Researcher: The target is the gamma-butyrobetaine hydroxylase-like N-terminal domain-containing protein from Burkholderiales.

Target sequence: MAAPTEIVWHQASGALSLAWADGREARLTAAGLRAACKCAACEQRRRDGRPTAVPAGTALTAIHPVGEMGVQLVFSDGHDRGIYPWPYLHQLALEPCA

Starting minibinder: MMRFKFRDDSGREFTFDVAKGRFVNSPATVYRRKKGYLFVVEVSDKYVLMAMMKRGRARFFFLVRKKDAEEVIRRILKLLN

Modeller: All structures and binding effects here are computed predictions, untested by experiment.

Researcher: What do the binder changes F4->K, D9->Q and L63->P do? F4 rests against target I7, W9 and I63, D9 hydrogen-bonds to target Q11 and A12, and L63 touches target W9 and pairs its backbone with target T61.

Modeller: Predicted affinity falls sharply, with no reliable bound arrangement, so the starting design remains the parent sequence. Lysine puts charge on a hydrophobic patch, and proline lacks the amide hydrogen used in strand pairing, so either could contribute.

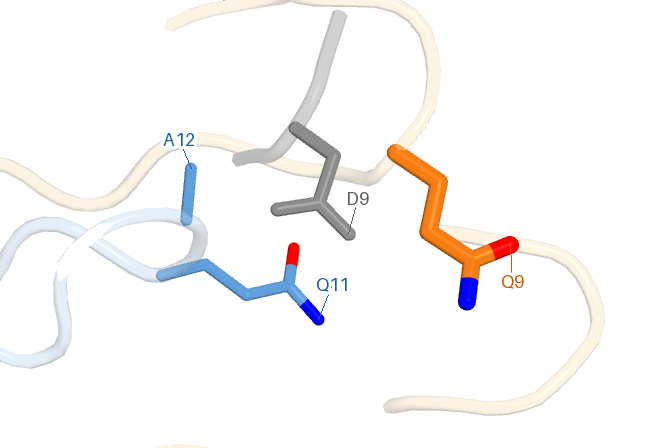
D9->Q is overlaid on the parent pose near target Q11 and A12, with the old side chain gray, the new one orange and target residues blue. Here and below, any dashes link polar atoms that lie close in one sampled model; the text counts only contacts that most of the models share.

Researcher: What about F61->L and F62->L? In binder strand 7, F61 pairs with target I63 and touches target P65, while F62 meets target A62.

Modeller: The modelled interaction gets weaker, and the parent stays. The pairing and A62 contact survive, and binder M2 reaches target W86, but L61 misses P65. The smaller side chains may cover this surface less well.

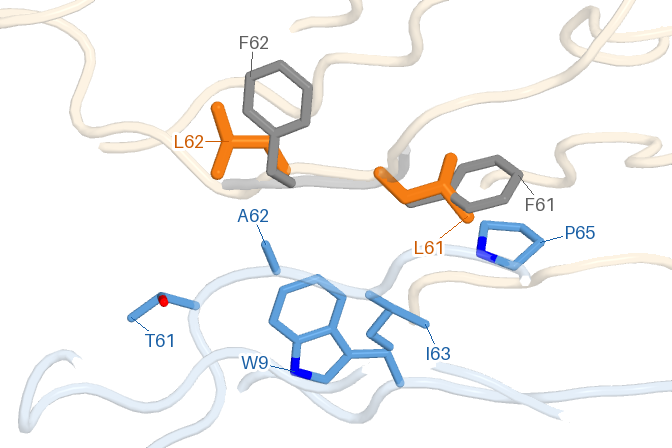
F61->L and F62->L are shown with target W9, A62, I63 and P65.

Researcher: And R3->H with F6->T, in binder strand 1? R3 makes backbone hydrogen bonds to target T5 and I7, and F6 lies against target W9 and Q11.

Modeller: This variant is far less likely to bind, by the model, and is set aside. It finds no convincing position. Losing the ring beside W9 is a plausible cause, though the two changes aren't separated.

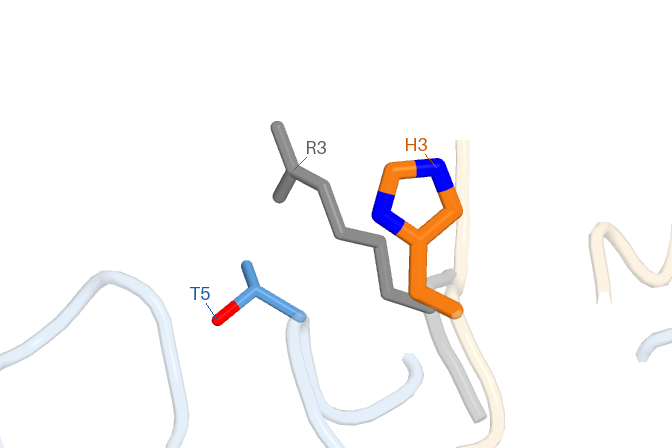
R3->H is shown beside target T5.

Researcher: How about K5->Q, R7->D and D9->E? Binder K5 forms a salt bridge with target E6, R7 touches target H10, and D9 contacts target Q11 and A12.

Modeller: Predicted affinity falls a long way, so none is kept. The binder's placement becomes uncertain. Removing two positive charges and adding a negative one may suit a target strand bearing E6 poorly.

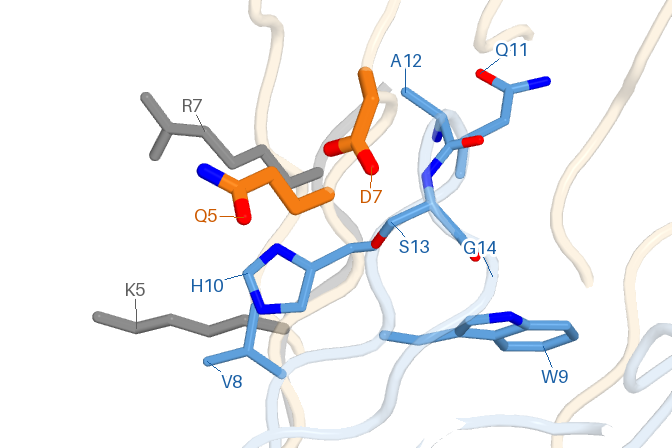
K5->Q and R7->D are overlaid on the parent pose along target V8 through G14.

Researcher: What happens with R59->L, F60->H and L63->K? Binder R59 only grazes target I63, H64 and P65, F60 leans on target H64, and L63 contacts target W9 and T61.

Modeller: The modelled interaction gets much weaker, leaving the parent in place. No dependable complex forms. Making two hydrophobic contacts more polar could be responsible, but no single change can be blamed.

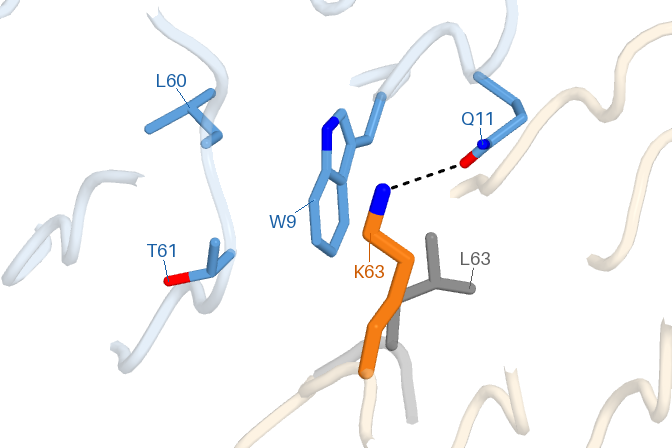
L63->K is shown with target W9, Q11, L60 and T61.

Researcher: Consider K5->E, D8->R and D9->S. Binder K5 has its salt bridge to target E6, D8 skims target Q11, and D9 bonds to target Q11 and A12.

Modeller: Binding becomes much less likely, by the model, and the changes are dropped. There is no trustworthy pose to inspect, but glutamate at position 5 would be expected to repel E6.

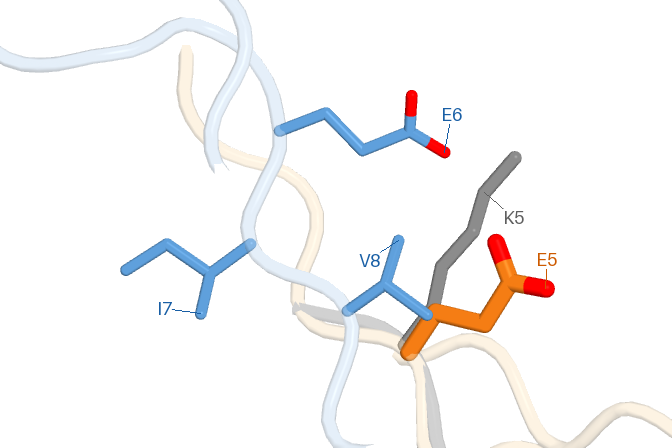
K5->E is shown beside target E6, I7 and V8.

Researcher: What of R3->L and R59->I? Binder R3 pairs with the backbone of target T5 and I7, while R59 has only glancing contact with target I63 through P65.

Modeller: Predicted affinity rises, and this becomes the parent sequence. L3 keeps the pairing, and I59 gains a backbone hydrogen bond to target H64. Isoleucine's preference for strands may steady this edge, though either change could supply the benefit.

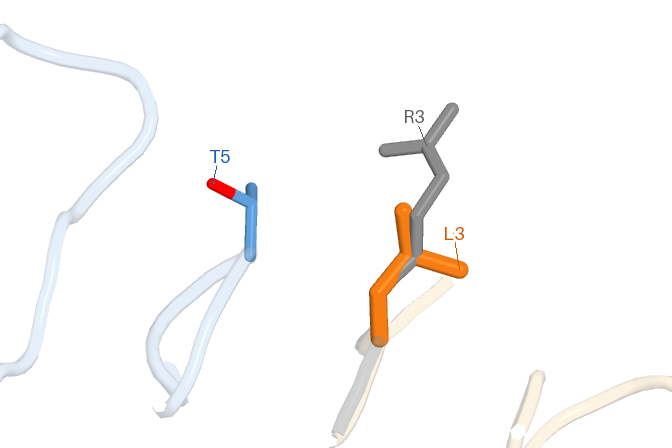
R3->L is shown next to target T5.

Researcher: And M2->F, L3->F and I59->N? Binder loop residue M2 now touches target T5, L3 pairs with target T5 and I7, and I59 bonds to target H64.

Modeller: The modelled interaction weakens, so the parent is retained. The backbone bonds persist, but F2 merely brushes target P4 and T5. A rigid ring may fit there less well than flexible methionine, although the other changes could also matter.

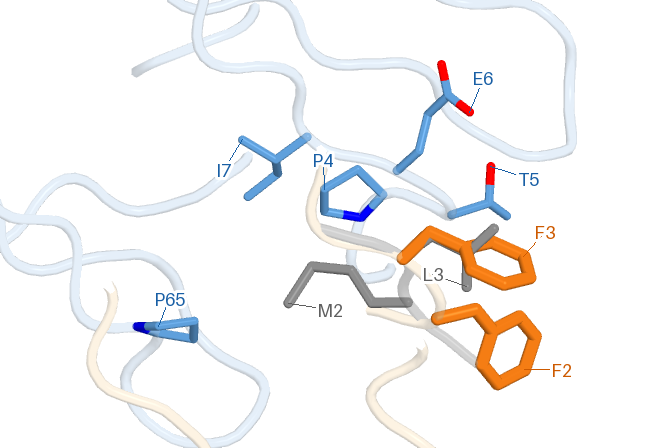
M2->F and L3->F are shown with target P4 through I7 and P65.

Researcher: How do R7->L and I59->T fare? Both binder residues use their backbones, R7 with target W9 and Q11, and I59 with target H64.

Modeller: Predicted affinity is about the same, and neither is adopted. Those bonds remain and L7 touches target H10, while binder D9 stops resting against target A12. Backbone bonding probably explains the tolerance for different side chains.

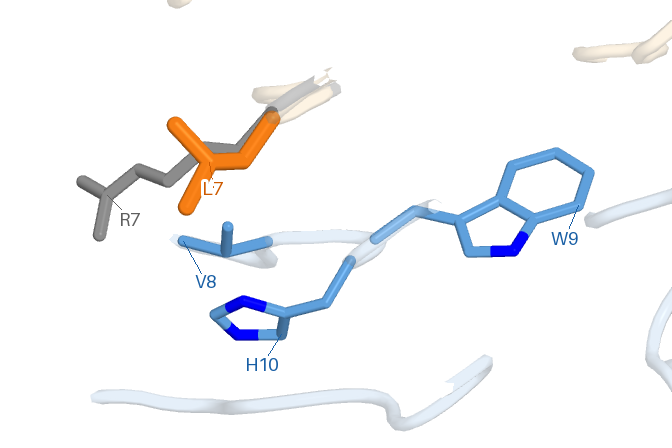
R7->L is shown with target V8, W9 and H10.

Researcher: What about R7->K and I59->V, at those same backbone-bonded positions?

Modeller: The variant is about as likely to bind, by the model, so the parent stands. The bonds hold, V59 meets target P65, and binder M2 reaches target W86. Both changes conserve the chemistry, and the added contacts bring no evident benefit.

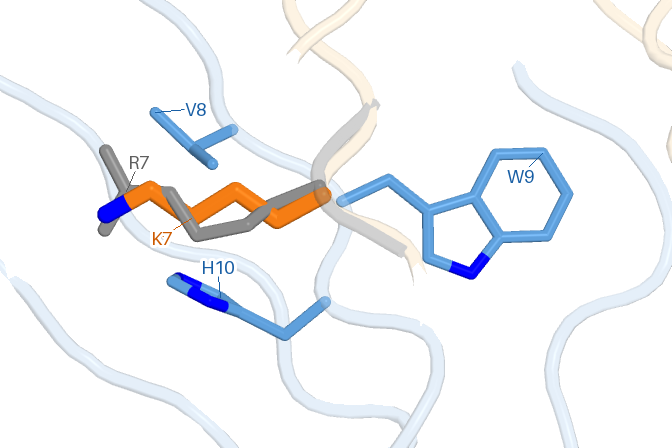
R7->K is shown alongside target V8, W9 and H10.

Researcher: And L3->R with L63->K? Binder L3 pairs with target T5 and I7, while L63 touches target W9 and pairs with target T61.

Modeller: The modelled interaction holds roughly steady, and the parent is unchanged. R3 keeps its pairing, K63 loses the T61 bond but still meets W9, and binder M2 gains target W86. Lysine's long hydrocarbon stem may partly stand in for leucine.

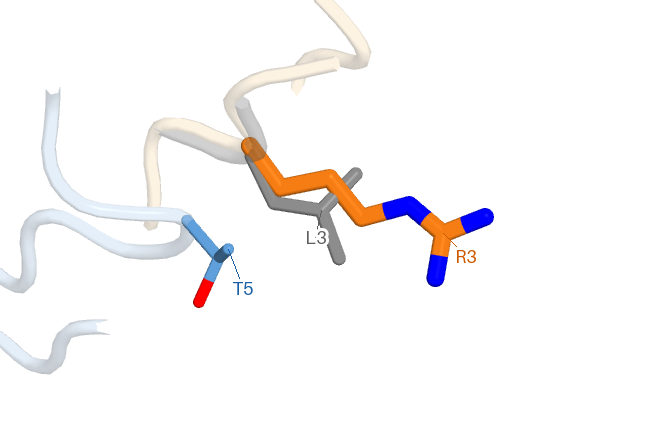
L3->R is shown near target T5.

Researcher: What follows from M1->S and A58->L? Binder M1 has no consistent target contact, and A58, in strand 7, just grazes target H64.

Modeller: This variant is more likely to bind, by the model, and both changes carry forward. L58 settles against target P65, while S1 only skims target T5. Binder M2 gains target W86, binder F4 shifts from target W9 and I63 to P65, and binder F61 shifts from P65 to W9. The larger leucine may encourage this repacking, though its effect isn't isolated.

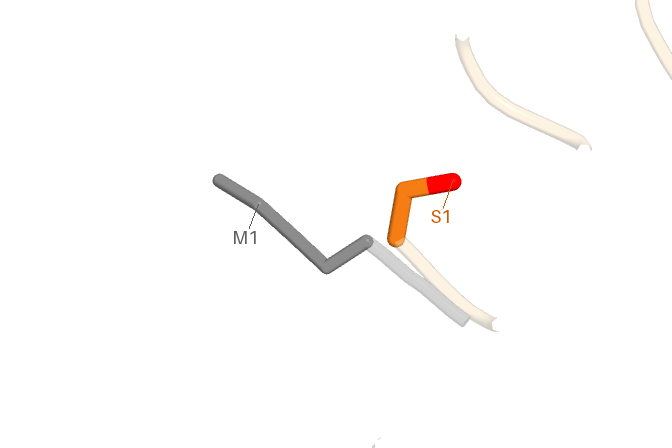
M1->S is shown with no target residue close enough to draw.

Researcher: How about K5->L and F62->M? Binder K5 touches target V8 and forms the salt bridge with target E6, and F62 sits against target A62.

Modeller: Predicted affinity hardly moves, so the parent stays. L5 keeps the backbone pairing and touches E6 and V8, M62 still meets A62, and binder D9 loses its packing against target A12. The salt bridge appears dispensable when leucine covers that surface.

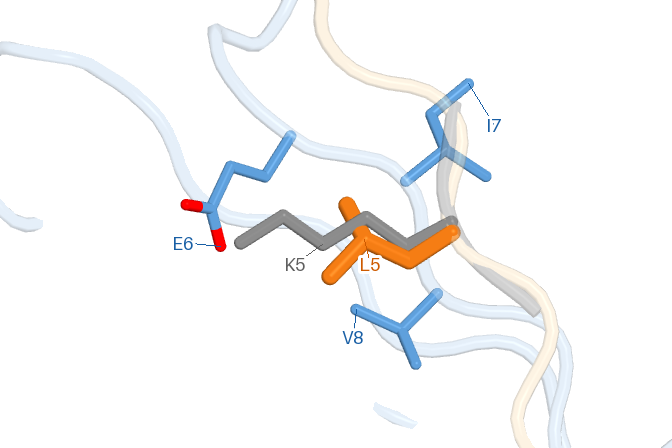
K5->L is shown with target E6, I7 and V8.

Researcher: What do F60->Y and L63->Y do? Binder F60 contacts target H64, and L63 contacts target W9 and T61.

Modeller: They leave the modelled interaction about as strong and aren't retained. Y60 stays against H64, while Y63 touches target W9 and Q11 but loses the T61 backbone bond. The extra packing may offset that loss.

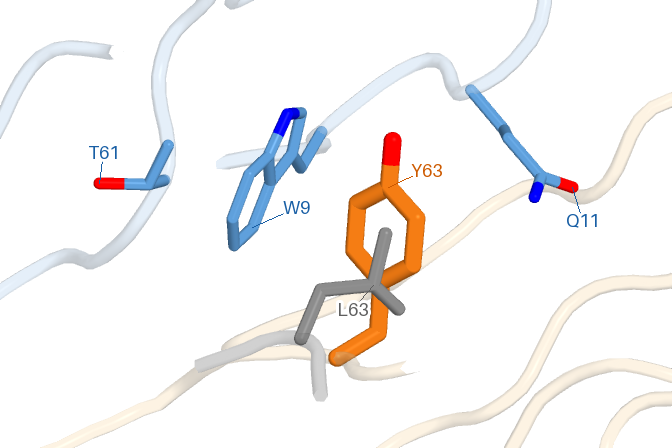
L63->Y is shown among target W9, Q11 and T61.

Researcher: And S1->Q, I59->H and L63->I? Binder S1 skims target T5, I59 bonds to target H64, and L63 meets target W9 and T61.

Modeller: Binding is about equally likely, by the model, and the parent remains. Q1 and I63 keep the earlier contacts. H59 loses its bond, perhaps compensated as binder F61 bonds to H64, binder F62 touches it, and binder F4 regains target I63.

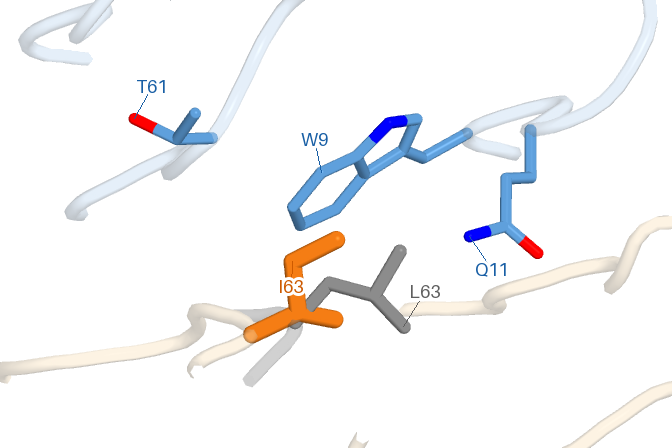
L63->I is shown with target W9, Q11 and T61.

Researcher: What about L3->V and D8->E? Binder L3 now touches target E6 besides pairing with target T5 and I7, and D8 scarcely reaches target Q11.

Modeller: Predicted affinity stays about level, so neither carries forward. The contacts are unchanged, as might be expected of conservative changes at a mainly backbone contact and a peripheral one.

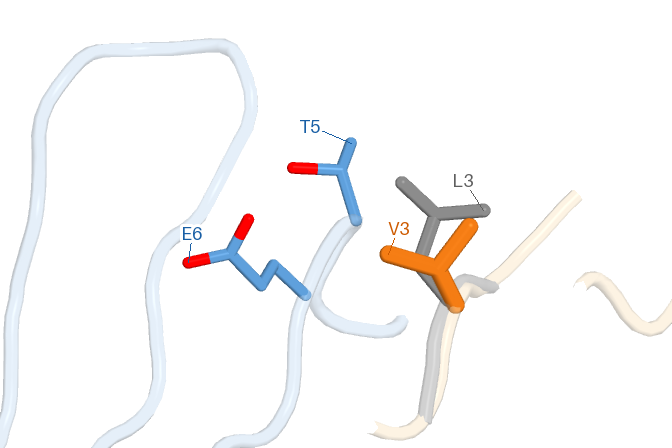
L3->V is shown beside target T5 and E6.

Researcher: How do F4->R and F6->Q fare? Binder F4 lies against target I7 and P65, and F6 against target W9 and Q11.

Modeller: The modelled interaction gets far weaker, and the variant is discarded. No credible docking remains. Charged and polar side chains probably cannot replace the two rings on this largely hydrophobic surface.

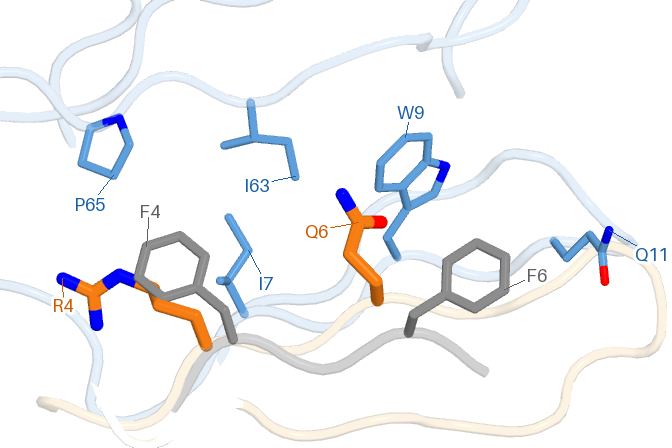
F4->R and F6->Q are overlaid on the parent pose near target I7, W9, Q11, I63 and P65.

Researcher: Consider R7->V, D9->E and F62->K. Binder R7 pairs with target W9 and Q11 and touches target H10, D9 contacts target Q11 and A12, and F62 meets target A62.

Modeller: Predicted affinity rises, making this the parent sequence. V7 and K62 preserve their contacts, E9 keeps Q11 but loses A12, and binder I59 loses its bond to target H64. These contacts don't explain the gain, though valine's preference for strands might contribute.

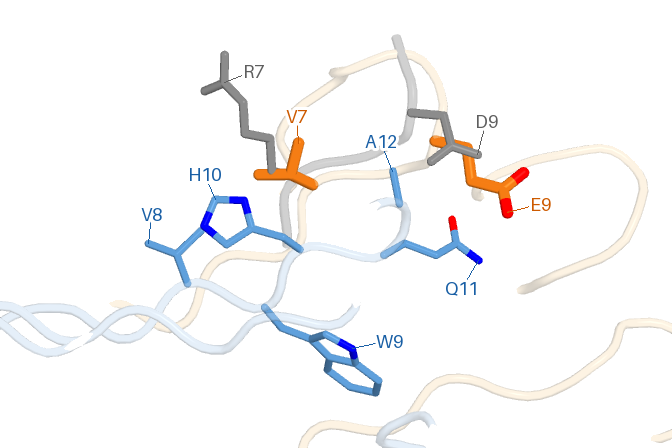
R7->V and D9->E are shown along target V8 through A12.

Researcher: And E13->T, I59->E and R75->K? Binder E13 in strand 2 and R75 in the helix have no stable target contact, while I59 now only brushes target I63 through P65.

Modeller: The modelled interaction is essentially unchanged, and the parent is kept. T13 and K75 make no lasting contact and E59 stays marginal, which probably explains the indifference.

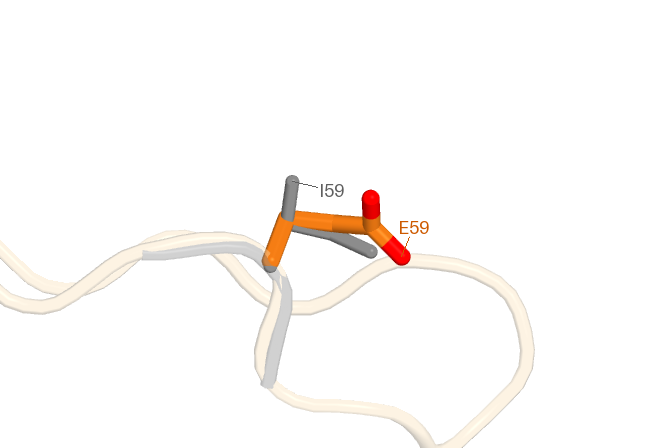
I59->E is shown with no target residue near enough to draw.

Researcher: Which sequence comes out best overall?

Modeller: The one carrying M1->S, R3->L, R7->V, D9->E, A58->L, R59->I and F62->K. Its predicted affinity is far above that of the start, and its interface is modelled with confidence.

Final sequence: SMLFKFVDESGREFTFDVAKGRFVNSPATVYRRKKGYLFVVEVSDKYVLMAMMKRGRLIFFKLVRKKDAEEVIRRILKLLN

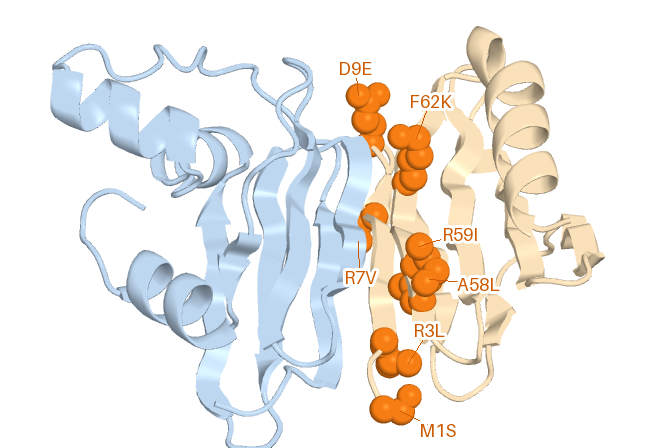
The final complex shows the target in pale blue and the binder in pale orange, with side chains that differ from the start as orange spheres.

Researcher: What does this target want from a binder?

Modeller: The predictions favor two binder strands paired with the target's backbone. Binder positions 3, 5 and 7 bond along target T5 to Q11, and positions 61 and 63 bond to target I63 and T61.

They also favor hydrophobic side chains around that pairing. Binder F4, F6 and F61 put aromatic rings against target I7, W9, I63 and P65. Binder L58 adds cover at P65, and flexible M2 fits against target P4, I7 and W86. At binder position 60, either phenylalanine or tyrosine suits target H64.

Other binder positions are more forgiving. Position 3 takes leucine or valine, and position 5 takes lysine or leucine. The best design has valine at 7, glutamate at 9 and lysine at 62, although these arrive together. Position 59 accepts varied replacements for isoleucine, and position 63 accepts several side chains that still reach target W9.

The predictions argue against polar replacements for binder F4, F6 or F60, acidic residues at 5 or 7, proline within a paired strand, and shrinking F61 and F62 together. Each warning comes from combined changes, so the individual costs remain uncertain. The most consistent pattern favors keeping the rings of binder F4 and F6 against the hydrophobic patch around target I7 and W9.